# Fitting a nanobody to DNA polymerase III subunit chi

How can a binder cover exposed tryptophans and prolines while accommodating the acidic side chains around them? That is the problem posed by this site on DNA polymerase III subunit chi from Alphaproteobacteria.

Target sequence: MTDISFYHLIKRSLEHVLPKLLEKTLEAGGRAVIFASSEERVKEIDDLLWTYNPNSWLPHGTSKDGFTAEQPVWITCENDNANDASYLFLIDGIRLEQINGYKRIFDLFDGHDENAVIDARTRWTFYKEKGVQPTYWQEDENGKWAKAQ

Starting nanobody: QVQLQESGGGLVQAGGSLRLSCAASGRTSSIFVMGWFRQAPGKEREFVAAIYWSSGSTYDADSVKGRFAISRDNAKNTVYLQMNSLKPEDTAVYYCAADIFPSGRGRYTSGRYWGQGTQVTVSS

Folding the sequences together gives this model.
């Protein structure tokens, strides 16, 4: 059974939230795949995961890095689960066509972008029509993720 | 446990070159990624370069791209940082770092190991 969570990004940006969720995924022993909208976005996320923390990096790979099947985090614009990940991260408004095969799906979208919010609502409806009950997360006053719907 | 020992630091004139080495010992069979960070006086530590242990794929920070090259010798469990066209801004303590290879599918052990650092000083 696939668990889909929508993250409405208001106080913290994608660049702050995505690495933290990936850290938690890796700490739980999971493997992650990130679907990005373009090669340029793949490069931006690649740069982020090397540099986001002055005292750390997240182990990850892209098509240029090899050892695809062994990567703990895979970043792709081909929407392929090349590292056999159970945790999927959707950014840039990407809609997942096939929901089966993932344990958890994270849909992260910019809450300050009105069009991104509208598009996220369309994706929410799409998943509900396929029989999935998504969870909607928003930061509360203390910066903690709270279920909003 | 993994232990890391840096060497090769020192004083060099601007435009010169240095080669840093980092030898890994202990339980090295699980090394997944090795690389370098640096910290200049009064600044935050920053990423410099990394190399995937098995594939040899590399990533260099923009500030050093084209001037620094990271490489490895798997037989010696050693990573190297070749630093060319050195600038005074490259003056820093350089730290070697390693992450261990995730054991088995779906499991990751997040221990990072650090060397003690080696000083690089680039004079104008």
């Amino acid at each position: 059974m696939t668990d889909i969570s929508f993250y409405h990004l208001i106080k913290r940006s994608l660049e702050h939230v995505l690495p933290k969720l990936l850290e938690k995924t890796l700490e739980a022993g999971g493997r992650a795949v990130i679907f990005a909208s373009s090669e340029e976005r793949v490069k931006e996320i690649d740069d982020l995961l090397w540099t986001y923390n002055p005292n750390s990096w997240l182990p990850h790979g892209t098509s240029k890095d090899g050892f695809t099947a062994e990567q703990p985090v895979w970043i792709t614009c081909e929407n392929d689960n090349a590292n056999d990940a159970s945790y999927l991260f959707l950014i840039d408004g990407i809609r997942l066509e096939q929901i089966n095969g993932y344990k958890r799906i994270f849909d992260l979208f910019d809450g300050h972008d009105e069009n991104a919010v509208i598009d996220a609502r369309t994706r929410w409806t799409f998943y509900k029509e396929k029989g999935v009950q998504p969870t909607y997360w928003q930061e509360d006053e203390n910066g903690k993720w709270a279920k909003a719907q | 446990q993994v232990q890391l020992q840096e060497s090769g630091g020192g004083l060099v004139q601007a435009g010169g070159s240095l080669r840093l080495s980092c030898a890994a010992s202990g339980r090295t069979s699980s090394i997944f990624v090795m690389g370098w960070f640096r910290q200049a006086p009064g600044k935050e530590r920053e990423f410099v370069a990394a190399i995937y242990w098995s594939s040899g794929s590399t990533y260099d920070a923009d500030s050093v791209k084209g001037r620094f090259a990271i490489s490895r010798d798997n037989a010696k469990n050693t990573v190297y940082l070749q630093m060319n066209s050195l600038k005074p801004e490259d003056t820093a303590v350089y730290y070697c770092a390693a992450d261990i290879f995730p054991s088995g599918r779906g499991r990751y052990t997040s221990g990072r190991y650090w060397g003690q650092g080696t000083q690089v000083t680039v004079s104008s």

All structures here are predicted, and every verdict on binding is computed from them rather than measured. Numbering runs sequentially along each chain, not by an antibody scheme. Each variant is built on the best nanobody so far, called the incumbent.

## Y52→F/Y59→L

What does Y52→F/Y59→L do to predicted affinity? It reduces it sharply.

In the starting CDR2 loop, both tyrosines lie against target W50. Binder Y52 also hydrogen-bonds to the backbone of target H60, and binder Y59 to target D47. The variant cannot be placed reliably on the target. Losing the hydroxyls may be responsible, but neither change is tested alone.

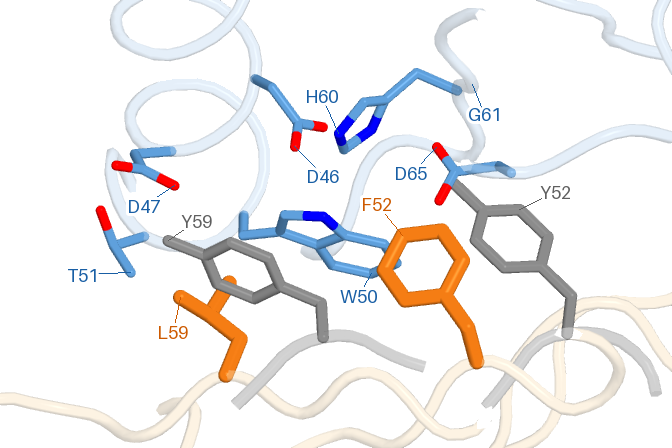
Y52→F/Y59→L, with old side chains in gray, new ones in orange, and target residues including D47, W50 and H60 in blue. In every panel, a dashed line is a polar contact in that particular model; the text counts only contacts that most of the models share.

## G106→H/R107→L/Y108→F

Is predicted binding increased, decreased or unchanged by G106→H/R107→L/Y108→F? Greatly decreased, so the starting design stays.

In CDR3, G106 and R107 only graze target G29, while Y108 rests on target L26 and P59. No dependable binding arrangement emerges for the variant. Replacing a flexible glycine could distort the loop, though the contacts do not identify a cause.

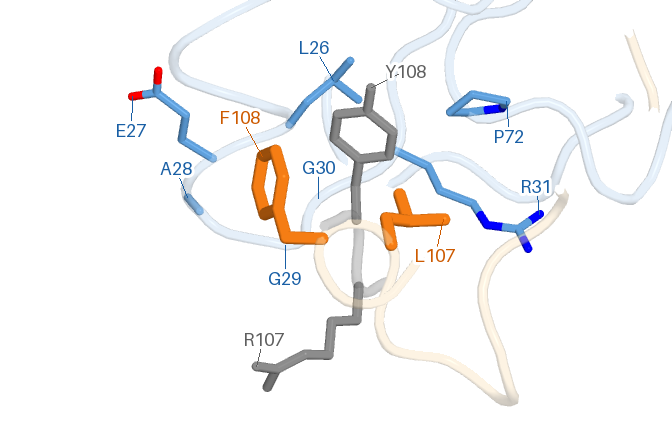
Y108→F and R107→L near target L26, E27 and G29.

## V33→T/S54→P

Is there any binding benefit from V33→T/S54→P? Yes, a large predicted benefit, and both changes carry forward.

Each position keeps its partners: target W50 and W57 for position 33 in CDR1, and target F67 for position 54 in CDR2. Elsewhere, binder F101 gains contact with target P59 and P72, and binder R105 trades its salt bridge with target D84 for a hydrogen bond to the backbone of target A69. Proline may stiffen CDR2 and help the loops settle, but either change could account for the gain.

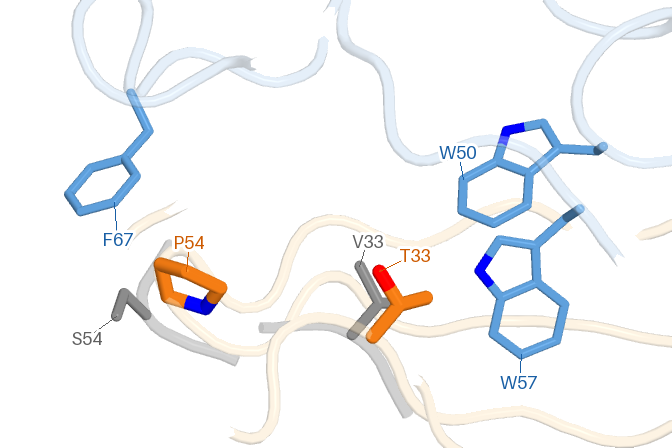
V33→T/S54→P with target W50, W57 and F67.

## F32→L

Compared with the incumbent, does F32→L improve binding? No, predicted binding declines steeply.

F32 in CDR1 spans target P59 and P72, whereas leucine reaches only P59. Binder F101 also loses contact with that proline. Aromatic faces stack well on proline rings, so a smaller, branched side chain probably fills this spot less well.

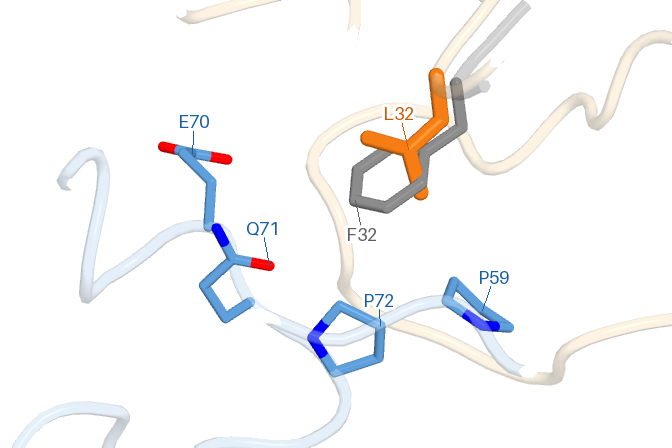
F32→L beside target P59 and P72.

## F32→Y/P54→S/S55→G

What is the expected effect of F32→Y/P54→S/S55→G on affinity? A large decrease.

The incumbent's F32 sits on the target prolines, its P54 and S55 touch target F67, and S55 hydrogen-bonds to the backbone of target D65. The variant's placement is uncertain. Serine and glycine may loosen CDR2, although the added hydroxyl at position 32 could also matter.

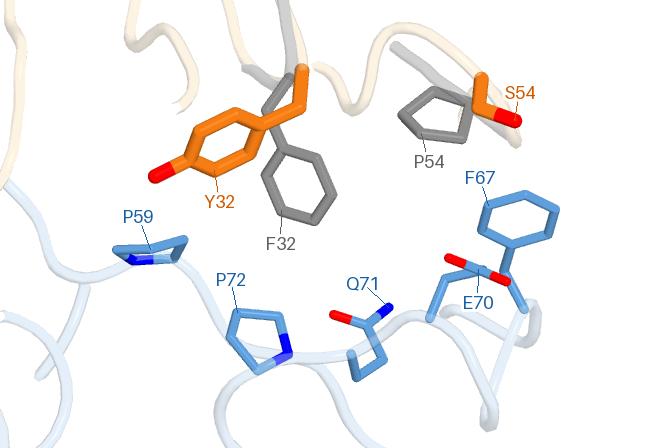
F32→Y and P54→S, laid onto the earlier design's pose, near target P59, F67 and P72.

## R112→M

Is R112→M expected to increase affinity? Yes, an increase is expected, and this variant becomes the incumbent.

R112 in CDR3 touches target S56 and W57 in the starting design, but has no stable partner after V33→T/S54→P. Methionine settles against both, and binder F32 picks up target Q71. A flexible, uncharged chain plausibly covers the tryptophan without the cost of stripping water from a charge.

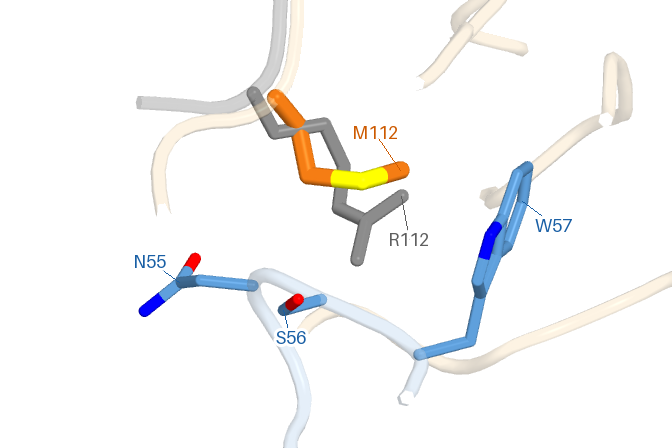
R112→M beside target N55, S56 and W57.

## Y59→L/S103→D/R107→I

What does Y59→L/S103→D/R107→I do to modelled affinity? It reduces it severely.

Leucine cannot keep binder Y59's hydrogen bond to target D47, nor can isoleucine reproduce binder R107's side-chain bond to the backbone of target E27. Aspartate at 103 also puts a negative charge near target E70. Any of these could hurt, and there is no trustworthy complex to inspect.

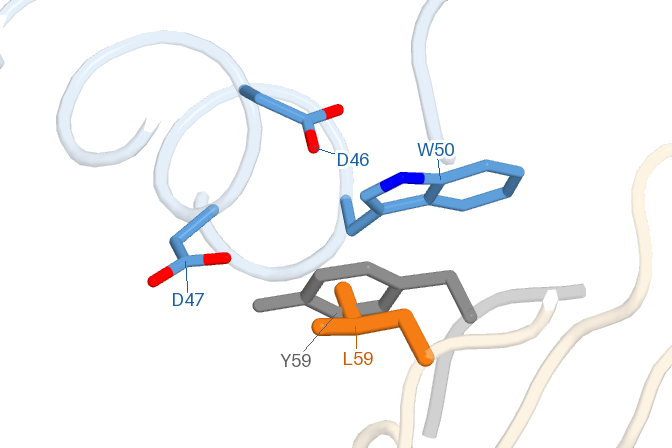
Y59→L with target D46, D47 and W50.

## F32→H/G35→L/Y52→N

Does F32→H/G35→L/Y52→N leave computed binding increased, decreased or unchanged? Decreased, by a wide margin.

In the incumbent, F32 covers target P59, Q71 and P72, Y52 now leans on target F67 and Q71, and G35 just brushes target W57. The variant finds no convincing fit. Two large rings become smaller polar groups, and leucine may crowd the space that glycine leaves open.

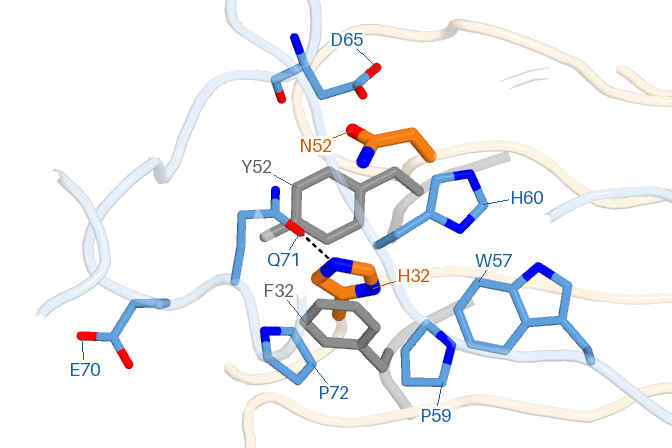
F32→H and Y52→N near target P59, H60, Q71 and P72.

## S103→R

Does S103→R bring any binding benefit? Neither benefit nor harm is predicted, so serine stays.

Binder S103 lies at the fringe of target E70, but arginine forms no lasting contact there. Elsewhere, the backbone of binder T58 gains a hydrogen bond to target K64, while binder F32 loses target Q71. A nearby opposite charge does not guarantee a salt bridge.

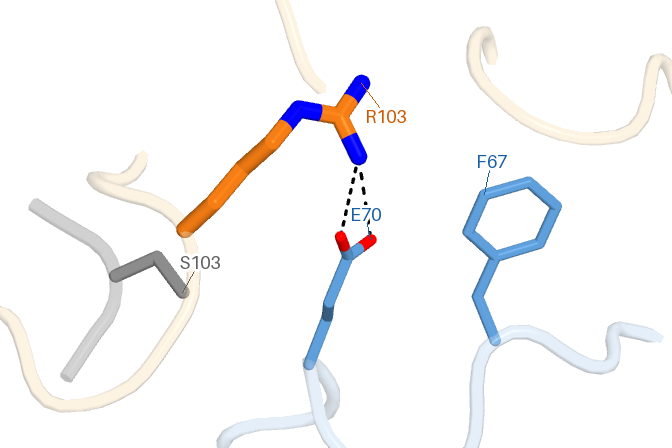
S103→R near target F67 and E70.

## Y52→R/P54→R/D99→L

Does Y52→R/P54→R/D99→L bind better than the incumbent? Yes, predicted binding improves, and all three changes are kept.

Binder Y52's contacts with target F67 and Q71 give way to an arginine that lies on target W50, hydrogen-bonds to H60 and forms a salt bridge with D65. Binder R54 retains target F67 and pairs with E70. In CDR3, L99 replaces aspartate's hydrogen bond to target W57 with nonpolar contact on W57 and P59. Cations at the acidic rim and leucine at the hydrophobic centre both make chemical sense, but their shares of the gain are unknown.

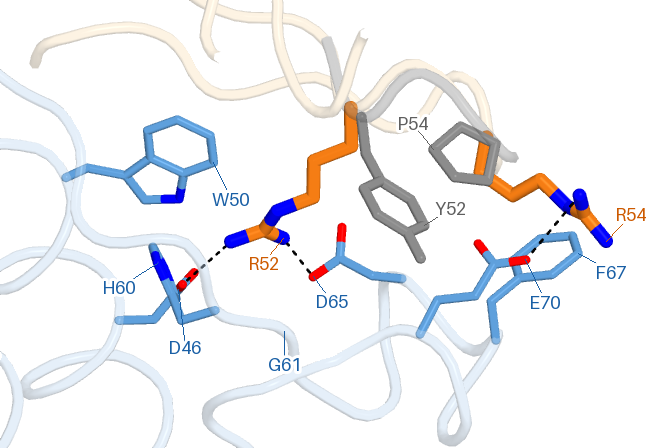
Y52→R and P54→R with target W50, H60, D65, F67 and E70.

## F32→L/R54→S/G104→Y

What shift in affinity is expected for F32→L/R54→S/G104→Y? A large drop.

Binder position 32 loses its hold on target P59 and P72. Serine at 54 keeps target F67 but gives up the E70 salt bridge, and position 104 loses its backbone hydrogen bond to target R31. Since F32→L is damaging alone, it probably contributes here.

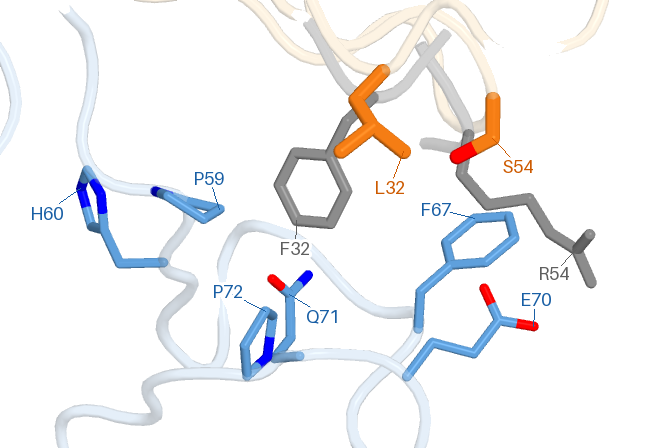
F32→L and R54→S near target P59, F67, E70 and P72.

## R52→F/S57→G

Is R52→F/S57→G expected to raise affinity? No, it is expected to stay about the same, and the incumbent remains.

Phenylalanine touches the same target residues as arginine, W50, H60 and D65, without the polar bonds. Glycine drops serine's contact with target K64. Meanwhile, binder T33 gains a hydrogen bond to target W57, and binder S55 one to the backbone of target D65. These bonds and the ring's packing may offset the losses.

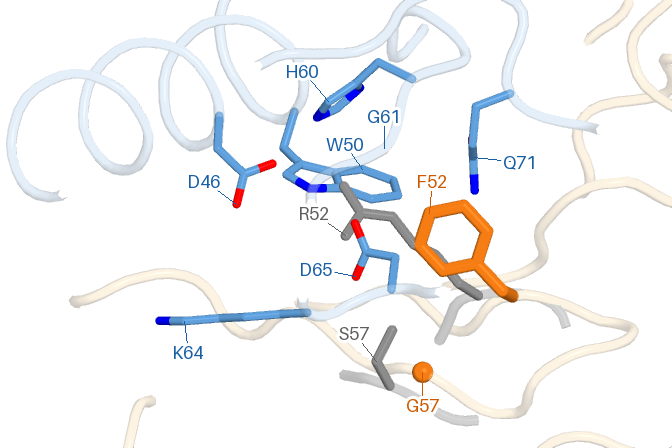
R52→F/S57→G with target W50, H60, K64 and D65.

## T33→I

What does T33→I do to predicted affinity? It leaves it essentially alone, so threonine stays.

Both side chains nestle against target W50 and W57, suggesting that the hydroxyl is dispensable at this stage. Some contacts slip elsewhere, including binder F32's with target P72, at no evident cost.

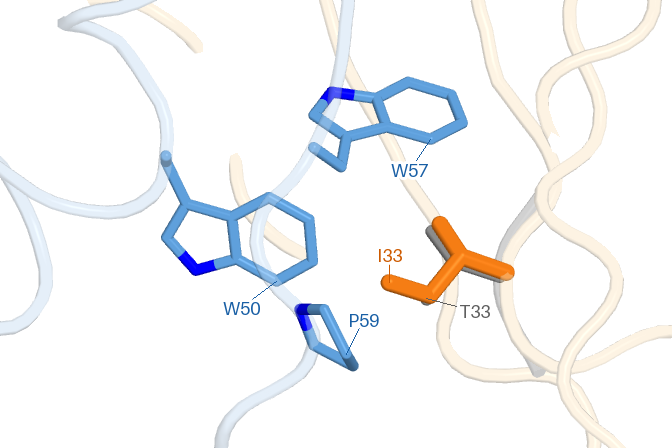
T33→I beside target W50, W57 and P59.

## F32→Y/R52→Y/M112→Q

Is modelled binding increased, decreased or unchanged with F32→Y/R52→Y/M112→Q? Decreased, and the variant is set aside.

All three positions keep their neighbours and form new hydrogen bonds: Y32 to target Q71, Y52 to target D65 and the H60 backbone, and Q112 to the backbone of target W57. The salt bridge to target D65 is lost, however. The new bonds may not repay the cost of taking polar groups out of water.

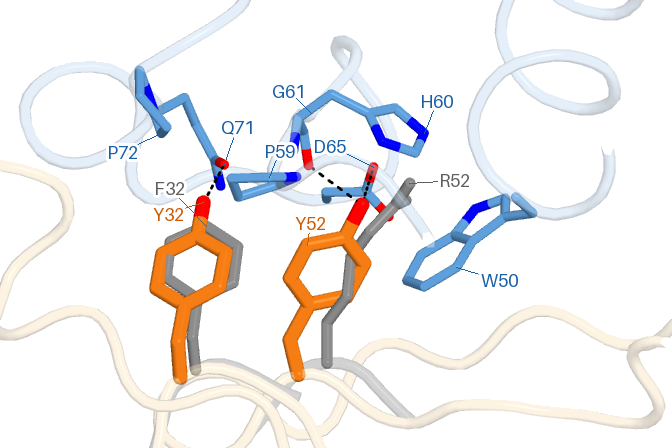
R52→Y and F32→Y near target H60, D65, Q71 and P72.

## Y108→F

Is there any binding benefit from Y108→F? None is predicted, and no harm either, so tyrosine stays.

Either ring rests on target L26 and P59, and the backbone-to-backbone hydrogen bond with L26 survives. The hydroxyl appears unnecessary, which points toward G106→H or R107→L in the earlier loss involving Y108→F.

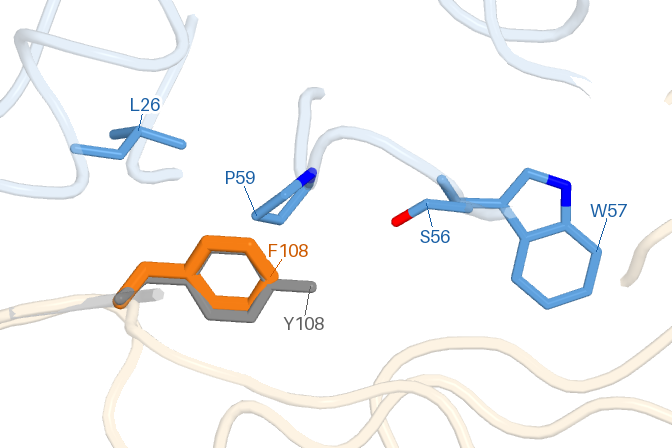
Y108→F beside target L26 and P59.

## What this target wants

The best design carries V33→T/Y52→R/S54→R/D99→L/R112→M and is predicted to bind far better than the starting nanobody, with a confidently modelled interface.

Final sequence: QVQLQESGGGLVQAGGSLRLSCAASGRTSSIFTMGWFRQAPGKEREFVAAIRWRSGSTYDADSVKGRFAISRDNAKNTVYLQMNSLKPEDTAVYYCAALIFPSGRGRYTSGMYWGQGTQVTVSS

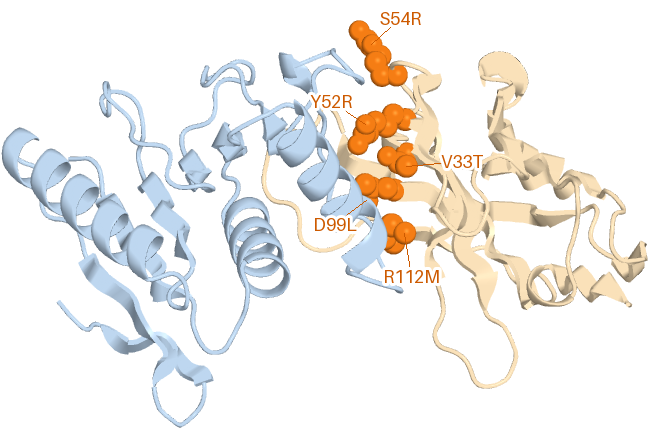
The whole final complex, with the target in pale blue, the binder in pale orange and side chains that differ from the start as orange spheres.

The predictions favor largely nonpolar cover over target W50, W57, P59 and P72. The clearest evidence on the binder is for phenylalanine over leucine at 32 and methionine over arginine at 112. Binder L99, F101 and framework F37 and F47 complete that cover, though none is tested alone. Position 33 accepts threonine or isoleucine, and 108 tyrosine or phenylalanine.

At the acidic rim, the favored design sets binder R52, R54 and Y59 against target D65, E70 and D47, respectively, although phenylalanine serves about as well at 52 alongside S57→G. The predictions argue against losing the ring at 32. More tentatively, because the changes come in groups, they disfavor polar rings at 32, leucine at 59, and bulky replacements for binder glycines 35, 104 and 106.